# Side-chain changes in a nanobody against O-acetyl-ADP-ribose deacetylase

The target was O-acetyl-ADP-ribose deacetylase from *Enterobacter cloacae* subsp. *cloacae*.

Target sequence: MKPQIDVIHGDITTMHVDVIVNAANPSLMGGGGVDGAIHRAAGPQLLEACKTVRQQQGECPPGHAVITLAGDLPAKAVIHAVGPIWHGGDRHEASILEEAYRNCLRLAADNGYKTMAFPAISTGVYGYPKAAAATIAVDTVYRYLSLKPMPEKVTFVCFDEETLHLYQRLLTQRGQELEI

Starting nanobody, numbered sequentially along the chain: EVQLLESGGGEVQPGGSLRLSCAASGFSVSSAIMSWYRQAPGKQREWVSTILIRGGTFYAESVKGRFTISRDNAKNTLYLQMSSLRAEDTAVYYCAAITYDGPDDEDRERSGRVYWGQGTLVTVKP

This is the structural model for those sequences.
Amino acid sequence: MKPQIDVIHGDITTMHVDVIVNAANPSLMGGGGVDGAIHRAAGPQLLEACKTVRQQQGECPPGHAVITLAGDLPAKAVIHAVGPIWHGGDRHEASILEEAYRNCLRLAADNGYKTMAFPAISTGVYGYPKAAAATIAVDTVYRYLSLKPMPEKVTFVCFDEETLHLYQRLLTQRGQELEI
Amino acid sequence: EVQLLESGGGEVQPGGSLRLSCAASGFSVSSAIMSWYRQAPGKQREWVSTILIRGGTFYAESVKGRFTISRDNAKNTLYLQMSSLRAEDTAVYYCAAITYDGPDDEDRERSGRVYWGQGTLVTVKP
């Protein structure tokens, strides 16, 4: 089955998909960037759900994800994923970032979600180089969807044109490789 | 097997009241975050209300003061008491639950599991 992957320049908080991914920190208590935007759009019940998870099982470590319902967001649920902080690449950051993407996909599949949207993970204040992170994101999602029937469609939602163009090139390259 | 079975929908006059029920099996309502959502014909699904594991409640602005979420742990049932119903409340109402404490300690169980009911129709007549 051919993977169904799109990339858009847009606002993840407005996406009409089954689940959106939040670029969270281990505390799950919100932050700036996309995390702040998601919390503001979802309303305070999202943060209270995150507090409930935190009270029950502690922090969400890098590479892991937890799901909540979405409050006022158009999506049905939010997957809160924690990527690595960039320390130069010698601390397993690539495998931790891959694990974060893979765990989001698995959690969406386990919950029966057909459509999902990802922001860029770890490329904001966490400092992951954009091209390297985009390569991991595209490769992980492409491989997963090539092997698994669910999710059926993934959209990468990019905040800026540089990121959009990176993802577009990577997706074109992967499509050409599979045609061989 | 987890199930959520909504009931209590029907036709009602404007200003009337209904109580929706959501009978849960396969998990305890006291251990889940539970919510009501609704979807009117041709509209997107809309969040209505949430009750947290520790009992805190939240409501959409459009229903505050008119709707009350509650649960009965002994009956393992979630409720939505609706009053002062309006035409815009006409929708299919869905019960949703999310659990984090499954019967084993695998990461999937701790990452959350979401369940939805099939819905119950509420019609507020013109």

All structures and outcomes here came from computational prediction, and none was measured in an experiment.

## 1. R113Y

The change R113Y, in the binder's CDR3 loop, was predicted to be harmful. Arg113 had formed a hydrogen bond to the backbone of target Asp110, whereas tyrosine only grazed target Ile67 and Asn111. The rigid ring probably could not place a donor where the long, flexible arginine had. The starting design remained the incumbent, the best design so far.

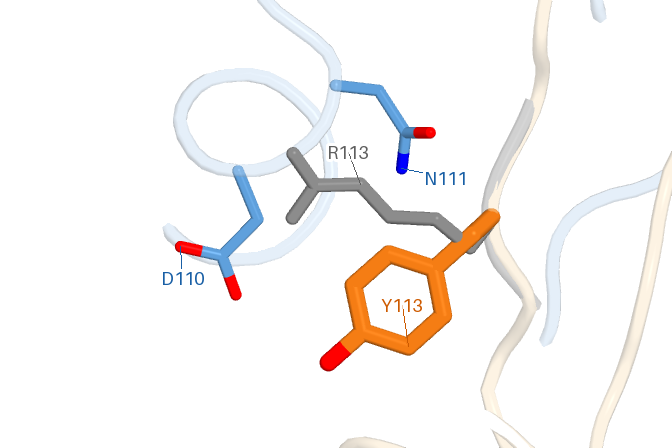
R113Y near target Asp110 and Asn111, with the old side chain gray, the new one orange and target residues blue. Throughout, dashed lines are the polar contacts of just the one model drawn; the text goes by what most predictions agree on, which may be fewer bonds.

## 2. R113E

With R113E, predicted affinity was far lower, and the binder could not be placed reliably on the target. Glutamate cannot donate the hydrogen bond that arginine had made, and its negative charge may also have repelled target Asp110. The binder kept Arg113.

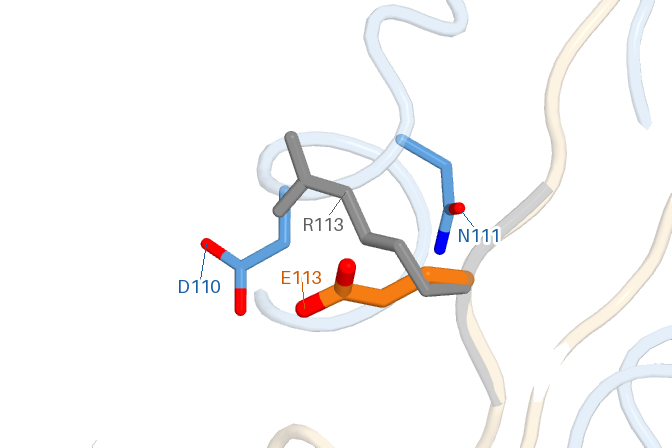
R113E beside target Asp110 and Asn111.

## 3. F58H

F58H, in CDR2, was predicted to be harmless, though it brought no gain. Histidine lay against target Gln45 and Glu48 just as phenylalanine had, suggesting that a smaller, more polar ring served equally well on this polar patch. The incumbent stayed.

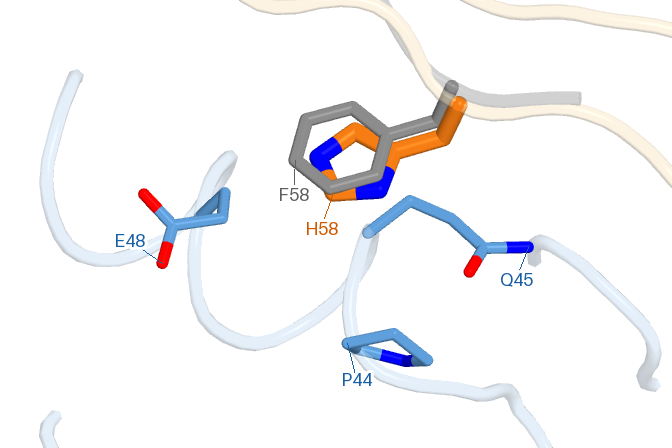
F58H with target Pro44, Gln45 and Glu48.

## 4. A96Y and S111F

The variant combining A96Y and S111F in CDR3 was expected to be a weaker binder. Binder Ala96 had hardly reached target Leu69, while tyrosine rested on it and hydrogen-bonded to the backbone of target Lys76.

Binder Phe111 kept the backbone pairing with target Ile67 and contacted His64, Ala65 and Leu107, but lacked serine's hydrogen bond to the target's Ala65 backbone. Even with new contacts from binder Thr50 and Arg54, the pair was dropped, and neither change could be blamed alone.

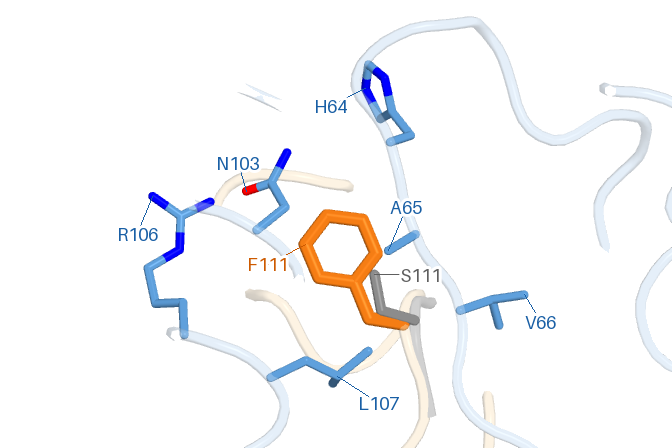
S111F among target His64, Ala65, Val66 and Leu107.

## 5. R54T and S111V

Predicted affinity was lower with R54T in CDR2 and S111V in CDR3. Either residue at binder position 54 merely brushed target Gln55. Val111 preserved the contacts with target Ile67 and Leu107, but had no hydroxyl for the Ala65 backbone.

Elsewhere, binder Arg113 lost its bond to target Asp110, while binder Arg45 gained one to the backbone of target Pro74. Removing serine was a plausible cost shared with the previous variant, although neither isolated it. The incumbent stood.

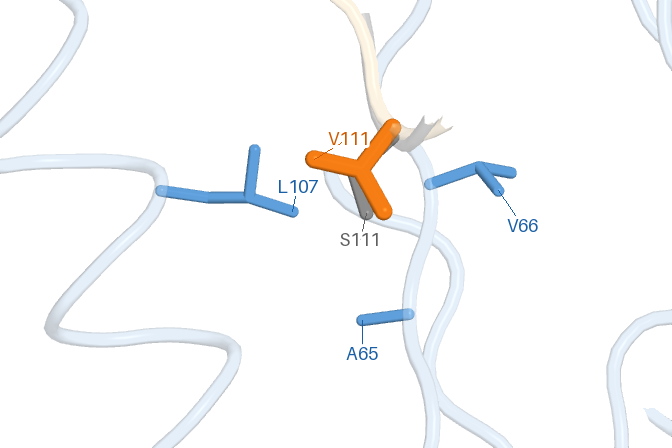
S111V with target Ala65, Val66 and Leu107.

## 6. G112L

G112L, in CDR3, was predicted to be very harmful. Binder Gly112 had hydrogen-bonded through its backbone to target Asn111, and with leucine no dependable model of the complex emerged. Glycine fits tight spaces and adopts backbone angles that other residues resist, and either property could have mattered here.

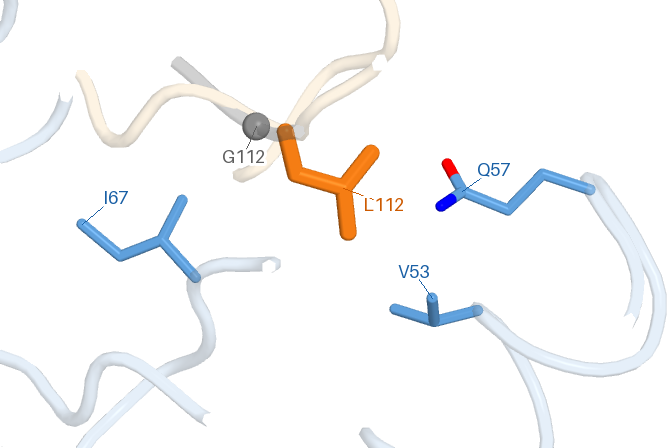
G112L with target Val53, Gln57 and Ile67.

## 7. G112K

The G112K variant was expected to be a much weaker binder, and its binding geometry was likewise uncertain. Flexible, charged lysine fared as poorly as hydrophobic leucine, which suggested that the difficulty lay in accommodating a side chain, whatever its polarity. Glycine was retained.

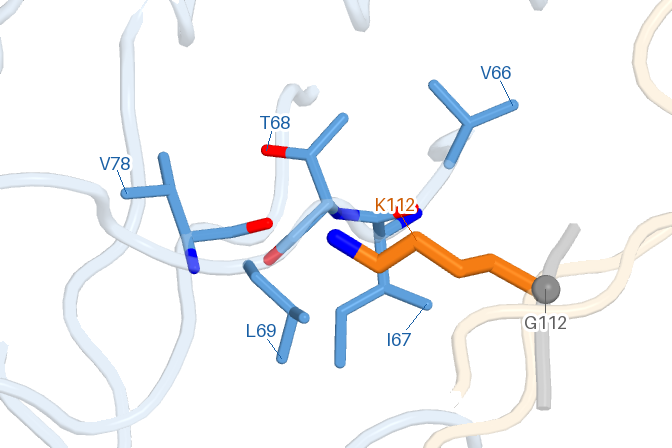
G112K laid onto the incumbent's pose, with target Val66, Ile67, Thr68, Leu69 and Val78.

## 8. R110A

R110A, in CDR3, was predicted to be helpful and gave a new incumbent. Binder Arg110 had leaned on target Gln57 and bonded to it through the backbone. Alanine instead sat against Asn103 and Leu107 on a target helix.

Its neighbors shifted too. Binder Glu109 met target His64 and paired backbones with Ala65, and binder Tyr100 reached target Val66. Binder Ser111 lost its side-chain bond to target Ala65, while binder Arg108 gave up both a salt bridge with target Asp110 and a close approach to the like-charged Arg106. The small methyl group apparently let the loop settle differently along the target's strand.

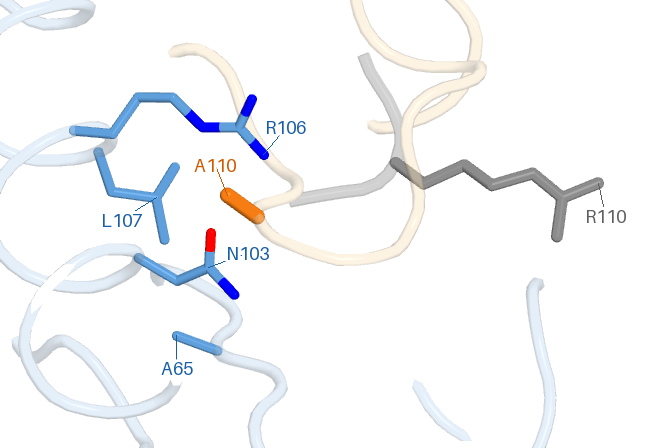
R110A, with the old binder laid onto the new pose, near target Ala65, Asn103, Arg106 and Leu107.

## 9. R108E

Added to the new incumbent, R108E left predicted affinity about the same. In the rearranged CDR3, Arg108 had bonded through its side chain to the backbone of target Gln57, and through its own backbone to target His64. Glutamate kept only the latter bond, while binder Trp47 and Phe58 picked up target Asp72 and Pro44, respectively. The charge reversal was not carried forward.

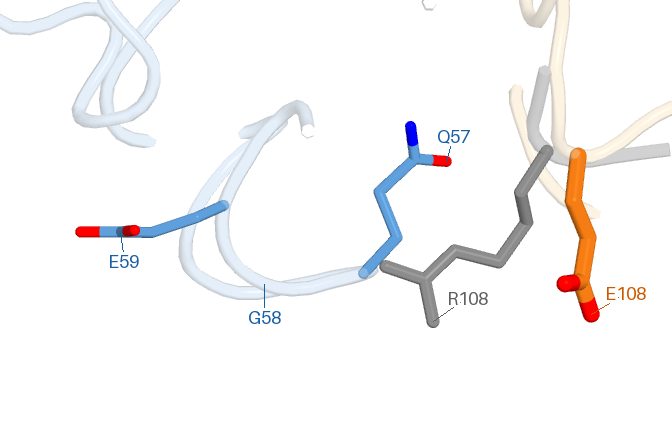
R108E near target Gln57, Gly58 and Glu59.

## 10. R108T

R108T was predicted to be harmless, with no advantage over the incumbent. The short, branched threonine lost the bond to target Gln57 but maintained the one to His64, which needed only the binder's backbone.

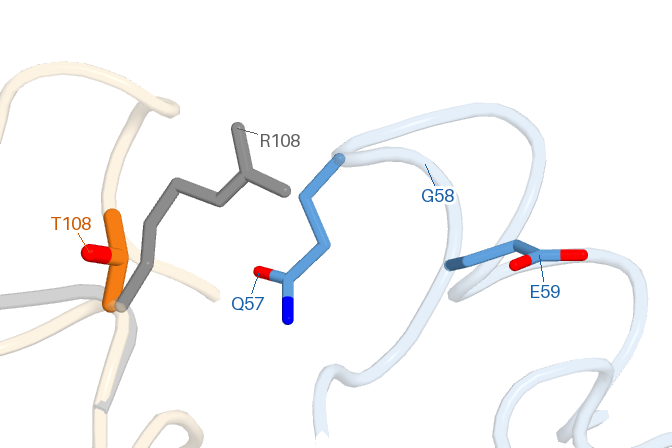
R108T beside target Gln57, Gly58 and Glu59.

## 11. R108S

The R108S variant was expected to bind about as well as the incumbent. Again, only the backbone bond to target His64 survived. Since glutamate, threonine and serine were all tolerated, arginine's side-chain bond probably contributed little. With no replacement offering a gain, Arg108 stayed.

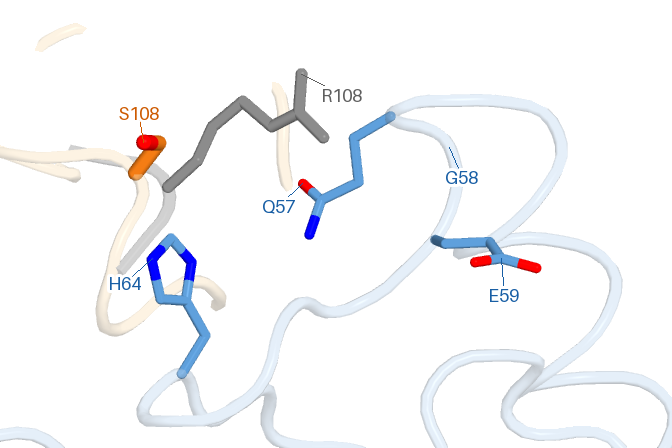
R108S with target Gln57, Gly58, Glu59 and His64.

## 12. V114T

Predicted affinity was higher with V114T, in CDR3, and it joined R110A in the incumbent. Valine had contacted target Ile67 and Asn111, with a backbone hydrogen bond to the latter. Threonine kept that bond, nestled against target Ile67 and Leu69, and added side-chain hydrogen bonds to target Asn111 and Tyr113.

Threonine resembles valine in shape but trades a methyl for a hydroxyl, which seemed to suit this boundary between nonpolar and polar residues. Binder Ile98 also gained contact with target Ile67, and binder Trp116 with target Lys76, although binder Arg45 drew near that lysine's like charge.

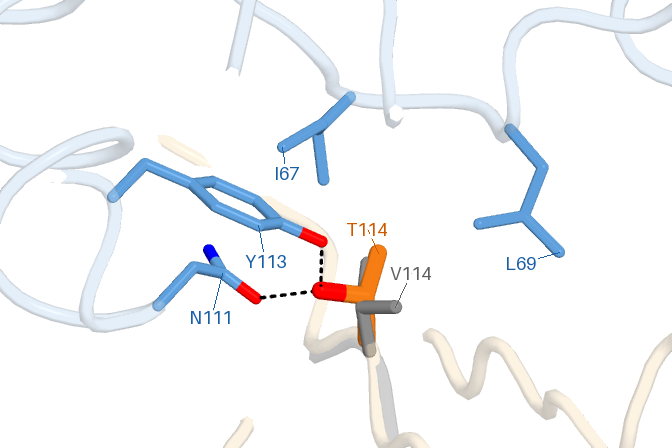
V114T among target Ile67, Leu69, Asn111 and Tyr113.

## 13. A96S

A96S, at the base of CDR3, was predicted to be strongly harmful and was discarded. No trustworthy placement of the binder remained. Alanine's marginal contact with target Leu69 did not explain so large an effect, though the added hydroxyl may have disturbed the nanobody's own packing.

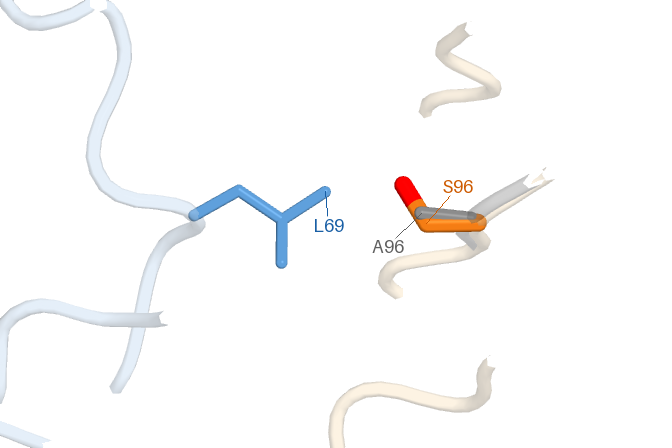
A96S laid onto the incumbent's pose, beside target Leu69.

## 14. E109R

With E109R, in CDR3, predicted affinity was essentially unchanged. Like glutamate, arginine lay against target His64 and paired backbones with Ala65, so the sign of the charge seemed unimportant. Binder Arg45 no longer sat close to target Lys76, but the variant did not displace the incumbent.

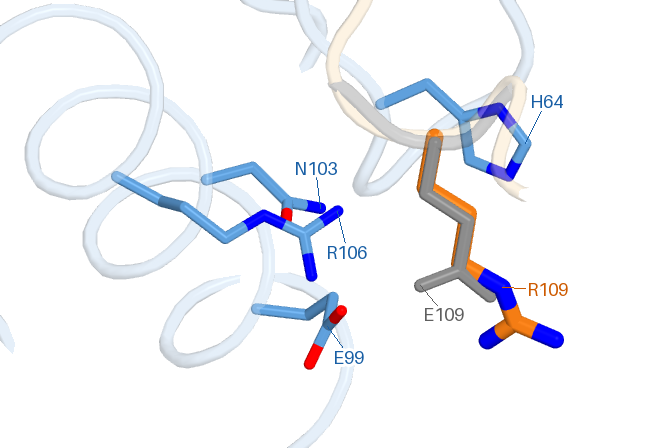
E109R with target His64, Glu99, Asn103 and Arg106.

## 15. G112Y and T114V

Combining G112Y with the reversion T114V was expected to give a far weaker binder. The complex could not be modelled with confidence, so new contacts were unknown. Valine removed the hydroxyl that had bonded to target Asn111 and Tyr113, but earlier incumbents had accommodated it. This sequence differed from variant 8 only by G112Y, pointing to the loss of glycine as the main cause. Neither change was kept.

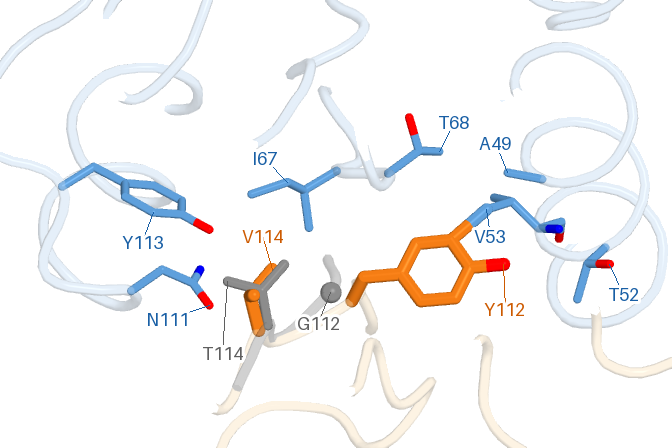
G112Y and T114V with target residues including Val53, Ile67, Asn111 and Tyr113.

## 16. A96W and R108Y

Together, the CDR3 changes A96W and R108Y were predicted to be harmful. Binder Trp96 pressed against target Leu69, which alanine had only skimmed, but binder Thr114 lost contact with that leucine. Binder Tyr108 made no consistent contact, forfeiting the backbone bond to target His64.

New contacts from binder Trp47 and Phe58 did not compensate, and the incumbent held. Tryptophan may have crowded Thr114, though the two changes were not tested separately.

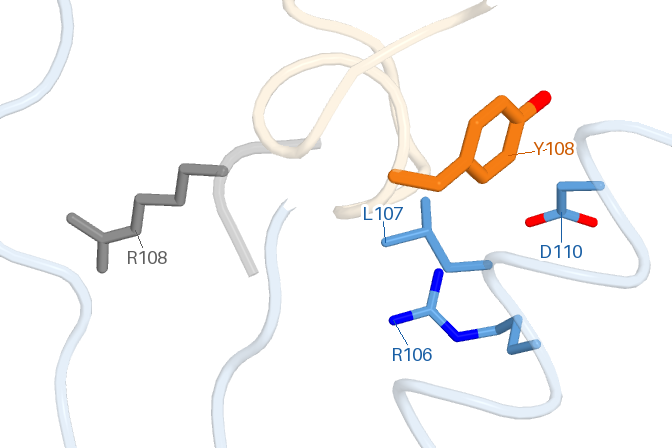
R108Y, with the old binder laid onto the new pose, near target Arg106, Leu107 and Asp110.

## 17. F58I and E109H

The variant with F58I in CDR2 and E109H in CDR3 was expected to be a stronger binder, and both changes were kept. In the incumbent, Phe58 had rested only on target Glu48, whereas isoleucine also engaged Gln45. Binder His109 preserved the contacts with target His64 and Ala65, and added a side-chain hydrogen bond to target Glu99 and a backbone one to Asn103.

Binder Arg54 settled against target Gln55. Binder Ile98 lost contact with target Ile67, binder Asp107 its salt bridge with target Arg106, and binder Arg108 its bond to target His64. Histidine can donate a hydrogen bond to glutamate, but so can arginine, which had brought no gain, so any benefit probably depended on geometry. Credit could be given only to the pair.

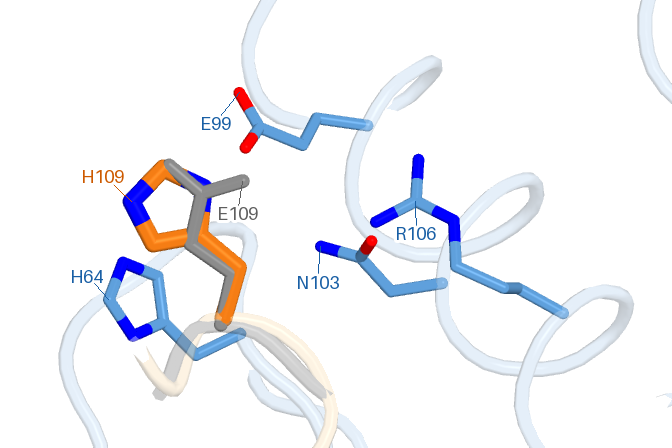
E109H among target His64, Glu99, Asn103 and Arg106.

## The best design and what the target favored

The best design carried F58I, E109H, R110A and V114T. Its predicted affinity was far higher than that of the start, and its interface was modelled with confidence.

Final sequence: EVQLLESGGGEVQPGGSLRLSCAASGFSVSSAIMSWYRQAPGKQREWVSTILIRGGTIYAESVKGRFTISRDNAKNTLYLQMSSLRAEDTAVYYCAAITYDGPDDEDRHASGRTYWGQGTLVTVKP

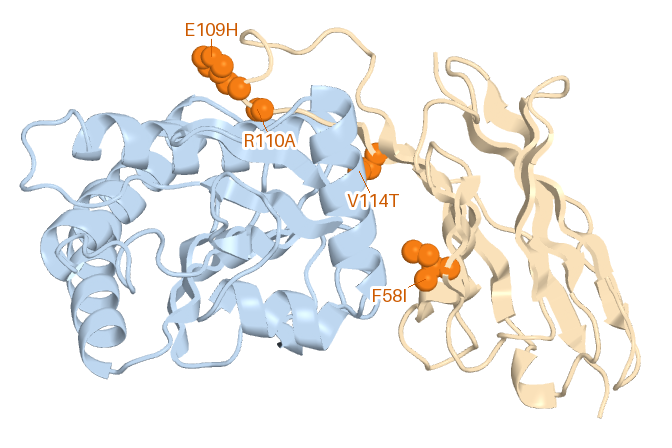
The final complex, with the target pale blue, the binder pale orange and side chains that differ from the start as orange spheres.

The predictions favored a CDR3 lying along the target strand from His64 to Thr68, held by backbone bonds from binder positions 109 and 111 and flanked by nonpolar Ile98 and aromatic Tyr100. Within the loop, they preferred a small alanine at 110, glycine at 112, arginine over tyrosine or glutamate at 113, and threonine at 114, with its hydroxyl reaching target Asn111 and Tyr113. Support for serine at 111 and histidine at 109 came only from paired changes.

Outside CDR3, binder Ile33, Trp47, Leu52, Ile53 and Ile58 supplied hydrophobic side chains against the helical target surface from Gln45 to Gln56. Of these positions, only 58 was varied, and it also tolerated histidine.

Binder position 108 accepted several polar residues, but the predictions argued against replacing Gly112 or putting serine at 96. Variants with large aromatics at 96 or hydrophobic residues at 111 also had lower predicted affinity, even when they made new contacts.